# A nanobody against a DUF3783 domain-containing protein

The surface this nanobody covers on its target, a DUF3783 domain-containing protein from Peptoniphilaceae, spans a short strand, several helices and neighbouring loops. It mixes hydrophobic patches with charged side chains.

Target sequence: MTEKRGRGVTVSTLIYYGIENEERQTKLLETADKLQVEKREVLPEELGEFLGYLAGLEGYDKTGNQEEAVAEELLVFVDFSSELLQKFLLDLREKGEIFPHKAAMTETTKDWTFGHLVRHIQNENAVVTAWAEMLPIIKNSLEKQKVSPTAERAEAIEWSKNLREKGEDLTEEDVREAIRRLKDVD

Starting nanobody: EVQLVESGGGLVQPGGSLRLSCAASGFFSFDRYSIGWVRRAPGKGEELVARISPSSGSTSYADSVKGRFTISADISKNTAYLQMNSLRVEDTAVYYCAKFYYRSLFGIDDFLYWGQGTLVTVSS

Computed backbone of the complex, before any changes:
């Protein structure tokens, strides 16, 4: 019997989207070929499809759902070992290529549309970028509080420190508000 | 959205072992962060216990756990692990899995996403 059921074939697959530079794409695909990794390009009209469908999992049918195109590069790794992933990324770096947005397919994300995955990564990146901008500002506020404490600065610092308690609910706007509050009391 | 979910906590005698697991949605933008474990114990603040970079495999540990705890990640199983050996009463805490983007600054932790925690009690 040659049919696969349930979990599908465990072949390492690179799913890739949105690479407009031909040289970058060529180096990516050469790396996949060298390491005997299967390749699946995602087209803009496929953003509404489940990741499980794009990965070729049994039980996932093409839906035909459409989602708005996004100008973003994304690599998704399916059934990579940690060793293969490290080798893949090292070989890309030796070719001068770094792809900032990368994900692995999981039991959770196989049920996401590809467009949902792209937007999730964009949102995570926005929050992290705003957080990185806030850190030197709050560090400066903490130093000033040691020398010349004020109630207003203490309140802004405390509000900003409490943001991490939001966990998954933390938004870019929350972090931007913290930056504004810290600057207002500087 | 998808969470970090910890498991594997429980009651264990001093000198015993436990393995904590963290089920994750995936390692998004994993060149930019580490995954790891933070613990909270009564009367003590937060302690960064261990972290691992999914992309490079590099690890770091708190001095209090070096040689006893080992962190690992298996991207194909969407899971990070903390193997805790030679447990001591002072290891009693709630352990949280977290994503780390930067080192701590002046008492401000730099992790943004974390789970609900799993309790580890080390007691005779």
């Amino acid at each position: 019997m040659t049919e696969k059921r349930g979990r599908g074939v465990t072949v390492s697959t690179l799913i890739y989207y949105g690479i407009e530079n031909e040289e970058r794409q060529t180096k990516l695909l050469e790396t996949a070929d060298k390491l005997q990794v299967e390749k699946r390009e995602v087209l803009p009209e496929e953003l509404g499809e489940f990741l499980g469908y794009l990965a070729g999992l049994e039980g996932y049918d093409k839906t035909g759902n459409q989602e708005e195109a996004v100008a973003e590069e994304l690599l998704v790794f399916v059934d990579f070992s940690s060793e293969l992933l490290q080798k893949f990324l090292l070989d890309l770096r030796e070719k001068g290529e770094i792809f900032p947005h990368k994900a692995a397919m999981t039991e959770t994300t196989k049920d996401w549309t590809f467009g949902h995955l792209v937007r999730h990564i964009q949102n995570e990146n926005a929050v992290v970028t705003a957080w990185a901008e806030m850190l030197p500002i709050i560090k400066n506020s903490l130093e000033k509080q040691k020398v010349s404490p004020t109630a207003e600065r203490a309140e802004a610092i405390e509000w900003s420190k409490n943001l991490r308690e939001k966990g998954e609910d933390l938004t870019e706007e929350d972090v931007r508000e913290a930056i504004r509050r810290l600057k207002d009391v500087d | 959205e998808v969470q970090l979910v910890e498991s594997g906590g429980g009651l264990v005698q001093p000198g015993g072992s436990l393995r904590l697991s963290c089920a994750a949605s995936g390692f998004f933008s994993f060149d930019r962060y580490s995954i790891g474990w933070v613990r909270r114990a009564p009367g003590k603040g937060e302690e960064l216990v261990a972290r691992i970079s999914p992309s490079s495999g590099s690890t770091s540990y708190a001095d209090s756990v070096k040689g006893r705890f080992t962190i690992s990640a298996d991207i194909s199983k969407n899971t990070a692990y903390l193997q805790m050996n030679s447990l001591r009463v002072e290891d009693t805490a709630v352990y949280y899995c977290a994503k780390f983007y930067y080192r701590s600054l002046f008492g401000i932790d730099d992790f943004l996403y974390w789970g609900q925690g799993t309790l580890v009690t080390v007691s005779s």

Residues are numbered sequentially along each chain, without an antibody numbering scheme. Structures and binding effects are computed, so they are plausible estimates and not measurements.

At the start, the binder's CDR1 loop lies against the target's strand at K102 and A103 and the helix around I121. CDR3 follows the helical surface from E124 to L142 and reaches the loop at G167. Each mutant is made from the running best, initially the starting nanobody, and compared with it.

## CDR1 at the strand and CDR3 along the helices

F30D in CDR1, together with L112A in CDR3, is predicted to impair binding severely. Binder F30 rests against target F77, L85, K102 and A103, and binder L112 against target W131. The mutant cannot be placed reliably. Both substitutions remove hydrophobic surface, so either could be responsible.

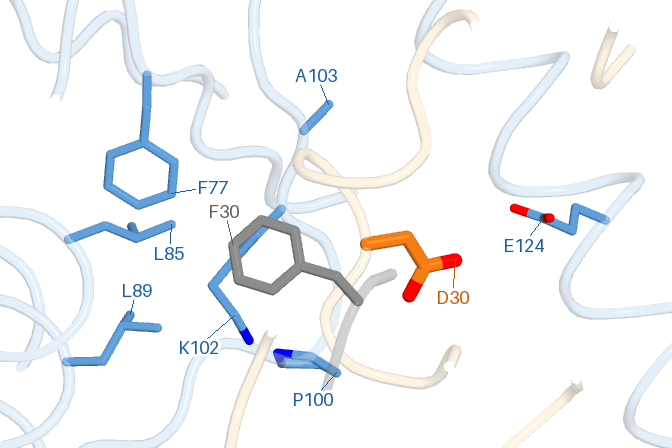
F30D laid onto the earlier pose near target F77, L85, K102 and A103, with the old side chain gray, the new one orange and target residues blue. In every panel, a dashed line is a polar contact in that particular model; a bond that most other predictions lack is treated as absent in the text.

With S29D in CDR1 and F106Y in CDR3, predicted binding is essentially unchanged. Like the serine, the aspartate only grazes the target. The tyrosine keeps the contact with target K139 but loses L142, while the backbone of binder A73 gains a hydrogen bond to target S82. The pair is not kept.

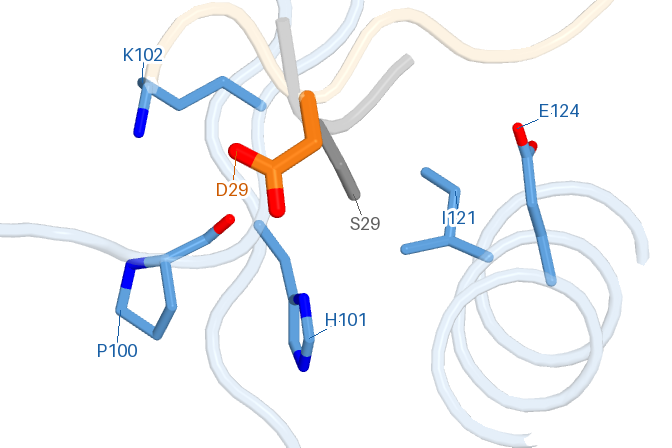
S29D beside target P100, K102, I121 and E124.

Y101I in CDR3 gives a poorer predicted binder. The tyrosine hydrogen-bonds to target E124 and lies against V128, whereas the mutant has no dependable binding mode. In this loop context, isoleucine apparently cannot replace those interactions.

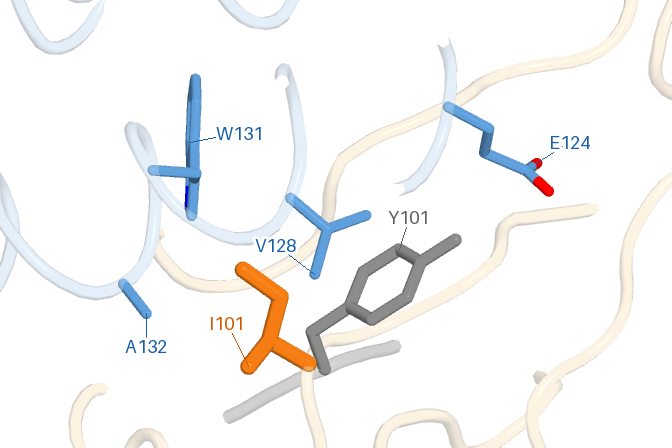
Y101I facing target E124, V128, W131 and A132.

F111Y, also in CDR3, is predicted to improve binding and becomes the running best. The phenylalanine hardly reaches target R164, but the tyrosine packs against it. A ring with a polar edge may be a better partner for the flat, charged end of arginine.

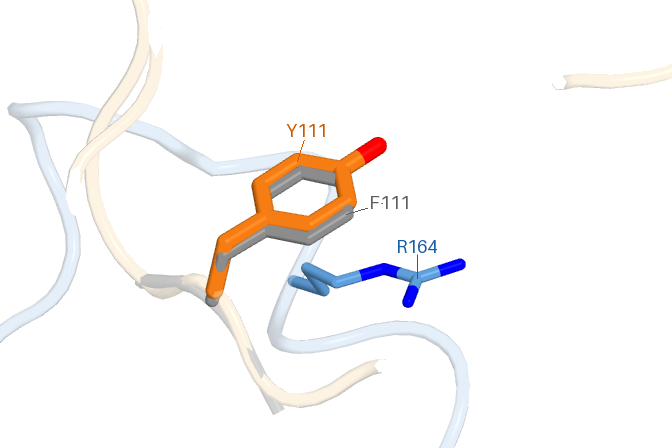
F111Y next to target R164.

## The patches around target L85 and W131

With F30Y, the modelled interface deteriorates sharply. The ring keeps target F77, K102 and A103 and hydrogen-bonds to the backbone of A104, but loses L85. Elsewhere, binder S76 bonds to the backbone of target F80, and binder L105 meets target P136. These gains do not compensate, which suggests that this largely nonpolar site accommodates a hydroxyl poorly.

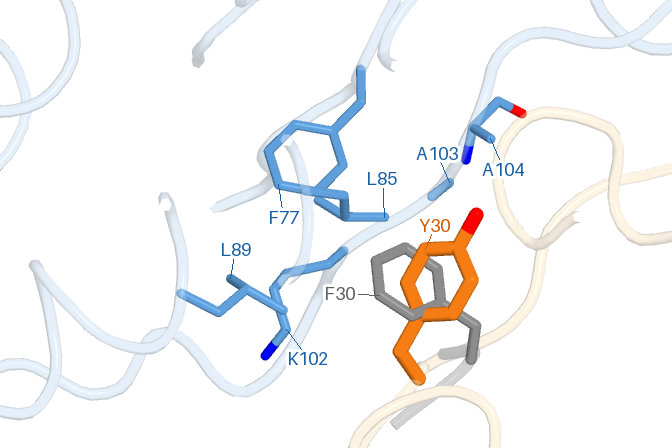
F30Y among target F77, L85, K102, A103 and A104.

L112F leaves predicted binding about the same and is not retained. In the running best, the leucine contacts target V128, W131 and L170, as does the phenylalanine, so the patch seems to accept either hydrophobic shape. Binder Y33 gains contact with target E124, while binder Y101 loses its hydrogen bond to that residue and binder W114 leaves target R164.

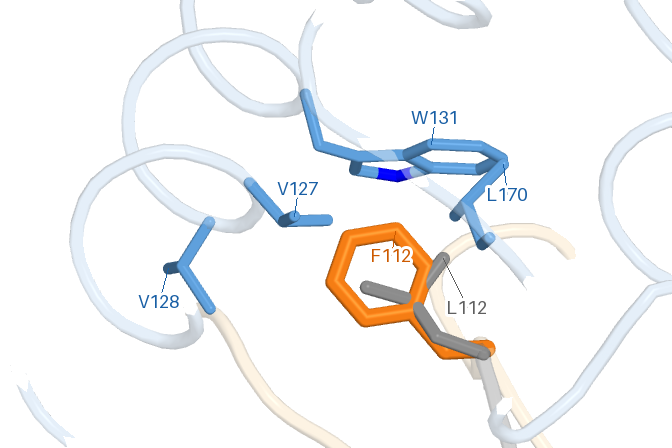
L112F against target V127, V128, W131 and L170.

## The strand and the helix around target E124

Combining S29T with Y101A greatly reduces predicted binding. In the running best, binder S29 pairs its backbone with that of target K102, and both S29 and binder Y101 hydrogen-bond to target E124. No trustworthy pose emerges for the mutant. Crowding by the threonine methyl group and loss of the tyrosine ring are both possible causes.

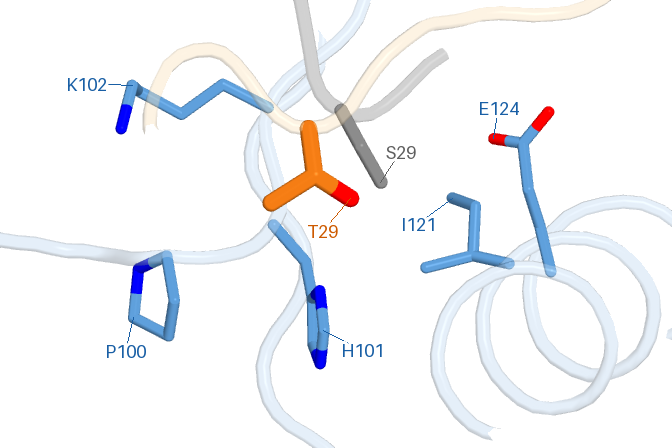
S29T near target K102, I121 and E124.

F30D with L112A, now on the F111Y background, is again a far poorer predicted binder. The pair removes the ring that meets target F77 and L85 and the leucine that covers target V128, W131 and L170, leaving the placement uncertain. Binder Y111 evidently cannot offset the loss.

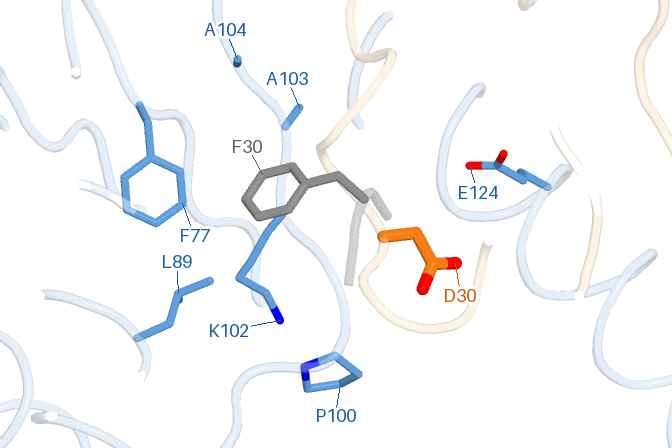
F30D superimposed on the earlier pose, with target F77, L89, K102 and A103.

F28P in CDR1 is predicted to impair binding heavily. The phenylalanine leans on target I121, and the mutant finds no well-defined position. Proline removes the aromatic ring, restricts the backbone and lacks an amide hydrogen, so it may distort the loop beside the target's strand.

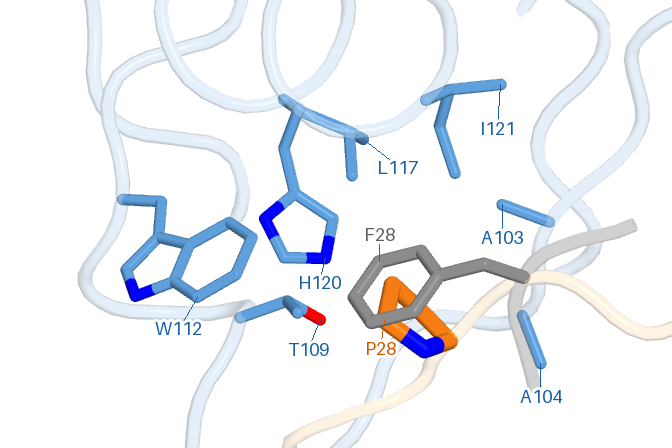
F28P near target A103, A104, L117, H120 and I121.

When S55H in CDR2 accompanies Y101N, the modelled interface deteriorates greatly. Binder S55 only brushes target Q86 and L89, whereas Y101 sits against target E124 and V128. The new contacts cannot be assigned with confidence. Asparagine may supply too little packing surface or histidine too much bulk, and the pair does not separate these effects.

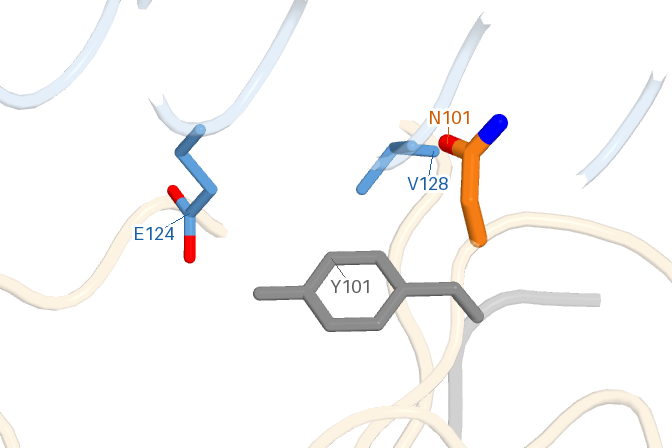
Y101N opposite target E124 and V128.

F30E on its own strongly reduces predicted binding. The ring's packing against target F77, L85, K102 and A103 gives way to an unresolved binding mode. This isolates binder position 30, where a carboxylate would probably have to shed water to enter mostly nonpolar surroundings.

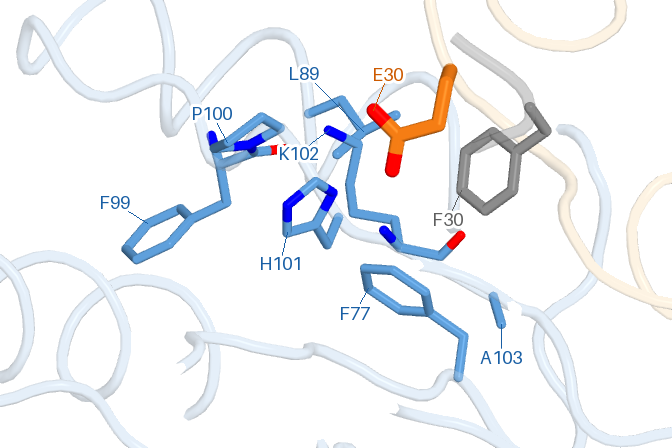
F30E overlaid on the earlier pose, near target F77, L89, K102 and A103.

## The edge at target R164

Y111E makes a much poorer predicted binder. Glutamate replaces the ring's packing on target R164 with a salt bridge, and binder W114 loses its contact with the same arginine. Aromatic packing appears to be worth more here than charge pairing, perhaps because water competes for the charged groups.

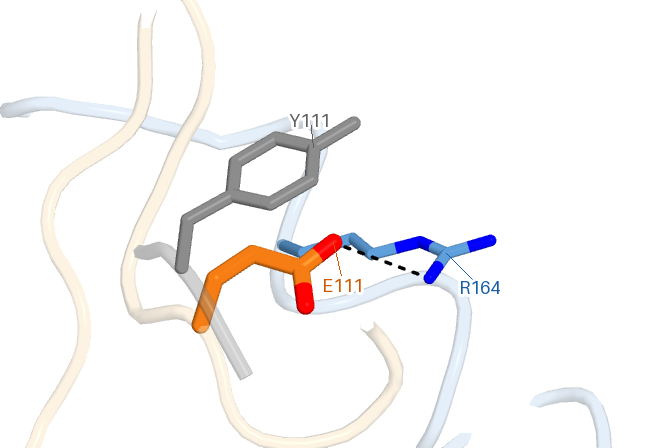
Y111E beside target R164.

## CDR1 between target I121 and K102

With F28L, predicted binding is reduced. Where phenylalanine contacts target I121, leucine touches H120, I121 and E124 and adds a backbone hydrogen bond to E124. These contacts do not explain the decline.

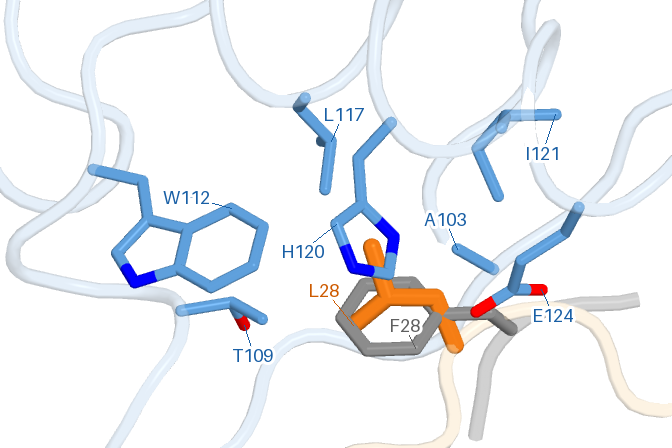
F28L near target L117, H120, I121 and E124.

R32A in CDR1 plus Y101R is predicted to impair binding greatly. The substitutions remove the side chains that hydrogen-bond to target N125 and E124, respectively. The new arginine could in principle pair with E124, but no reliable pose supports this, and neither substitution can be blamed alone.

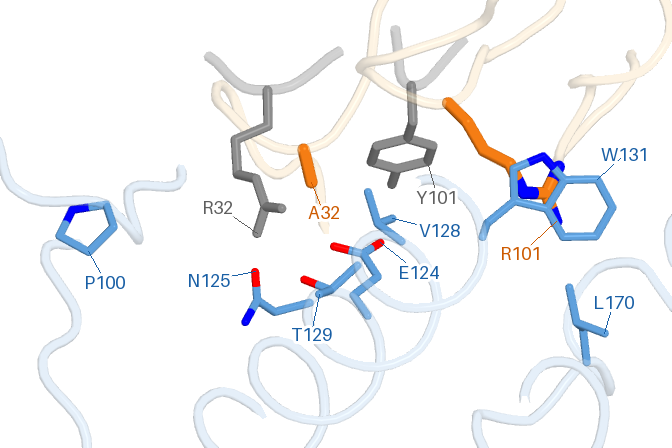
Y101R and R32A with target E124, N125, V128 and W131.

D31E lengthens an acidic CDR1 side chain, and the modelled interface deteriorates. In the running best, the aspartate only skims target P100 and K102. Glutamate forms a salt bridge with K102, while binder Y102 and L105 gain contacts with target V128 and K139, respectively. The cause of the loss is not apparent from these changes.

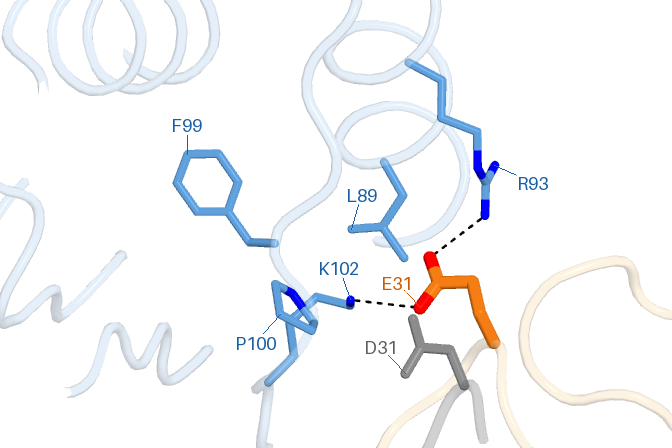
D31E near target R93, P100 and K102.

## CDR2 and the helix at target Q86

S56M gives a far poorer predicted binder. This CDR2 serine makes only glancing contact with target Q86, and the methionine mutant has no convincing placement. There may be too little room for a long side chain at this rim.

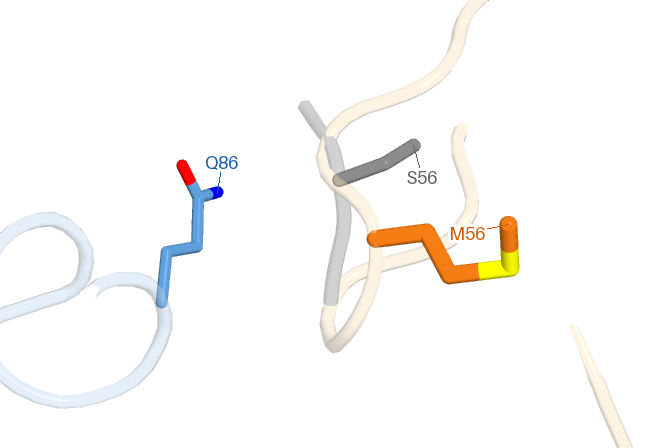
S56M beside target Q86.

With F30D and the CDR2 substitution S53E, predicted binding is sharply reduced. Binder S53 has no lasting target contact, while F30 occupies the patch at target F77 and L85. The mutant's pose is uncertain. Loss of the ring is the likelier cause, given the other results at position 30, although S53E may contribute.

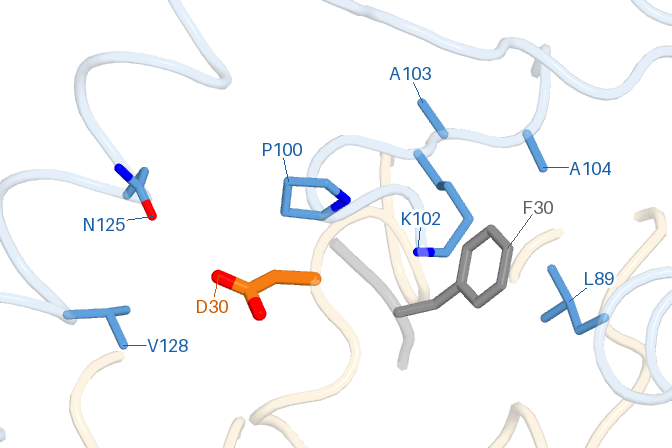
F30D placed on the earlier pose, near target L89, P100, K102 and A103.

## CDR3 over target V128

F100G together with Y101I greatly improves predicted binding, and this mutant becomes the running best. Binder position 100 makes no steady target contact as either residue. At 101, isoleucine gives up the tyrosine's interactions with target E124, keeps V128 and reaches W131 and A132, a nonpolar patch suited to an aliphatic side chain. Binder D31 and Y33 gain packing on target P100 and V128, while binder Y111 and Y113 lose theirs on target R164 and E168.

Y101I alone impairs predicted binding in the starting design, so its effect seems to depend on context. Glycine may give the loop the room or flexibility to seat the isoleucine. However, F100G is never tested alone, and this background also contains F111Y.

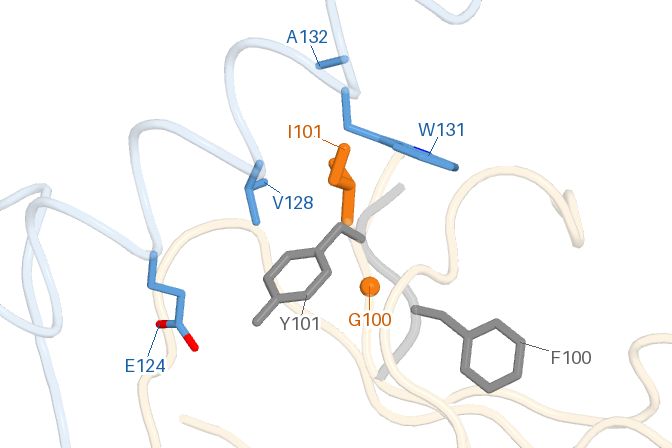
Y101I and F100G with target E124, V128, W131 and A132.

## The interface as a whole

The best design overall carries F100G, Y101I and F111Y. It is a far better predicted binder than the start, and its interface is modelled with moderate confidence.

Final sequence: EVQLVESGGGLVQPGGSLRLSCAASGFFSFDRYSIGWVRRAPGKGEELVARISPSSGSTSYADSVKGRFTISADISKNTAYLQMNSLRVEDTAVYYCAKGIYRSLFGIDDYLYWGQGTLVTVSS

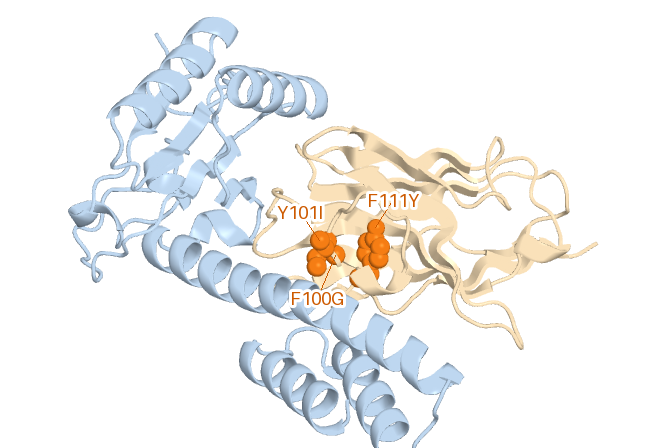
The final complex, with the target pale blue, the binder pale orange and the substitutions F100G, Y101I and F111Y as orange spheres.

In CDR1, the predictions favor phenylalanine at 30, against target L85 and the strand from K102 to A104, and phenylalanine over leucine or proline at 28. In the final model both residues pair their backbones with that strand, while binder F27 covers target L117, H120 and I121. Binder S29 and R32 supply hydrogen bonds to target E124 and N125, and aspartate is preferred to glutamate at binder position 31.

In CDR3, they favor isoleucine at 101 when glycine precedes it, and a sizeable hydrophobic residue, leucine or phenylalanine, at 112. Both positions face the target's V128 and W131 patch. Tyrosine is the best residue tried at binder position 111, although its packing on target R164 does not persist in the final model.

The predictions argue against an acid or a hydroxyl at binder position 30, proline at 28, methionine at 56, and replacing Y101 while F100 remains. They also discourage introducing glutamate at 31 or 111 for the sake of a salt bridge, since in both cases the bridge forms and predicted binding falls.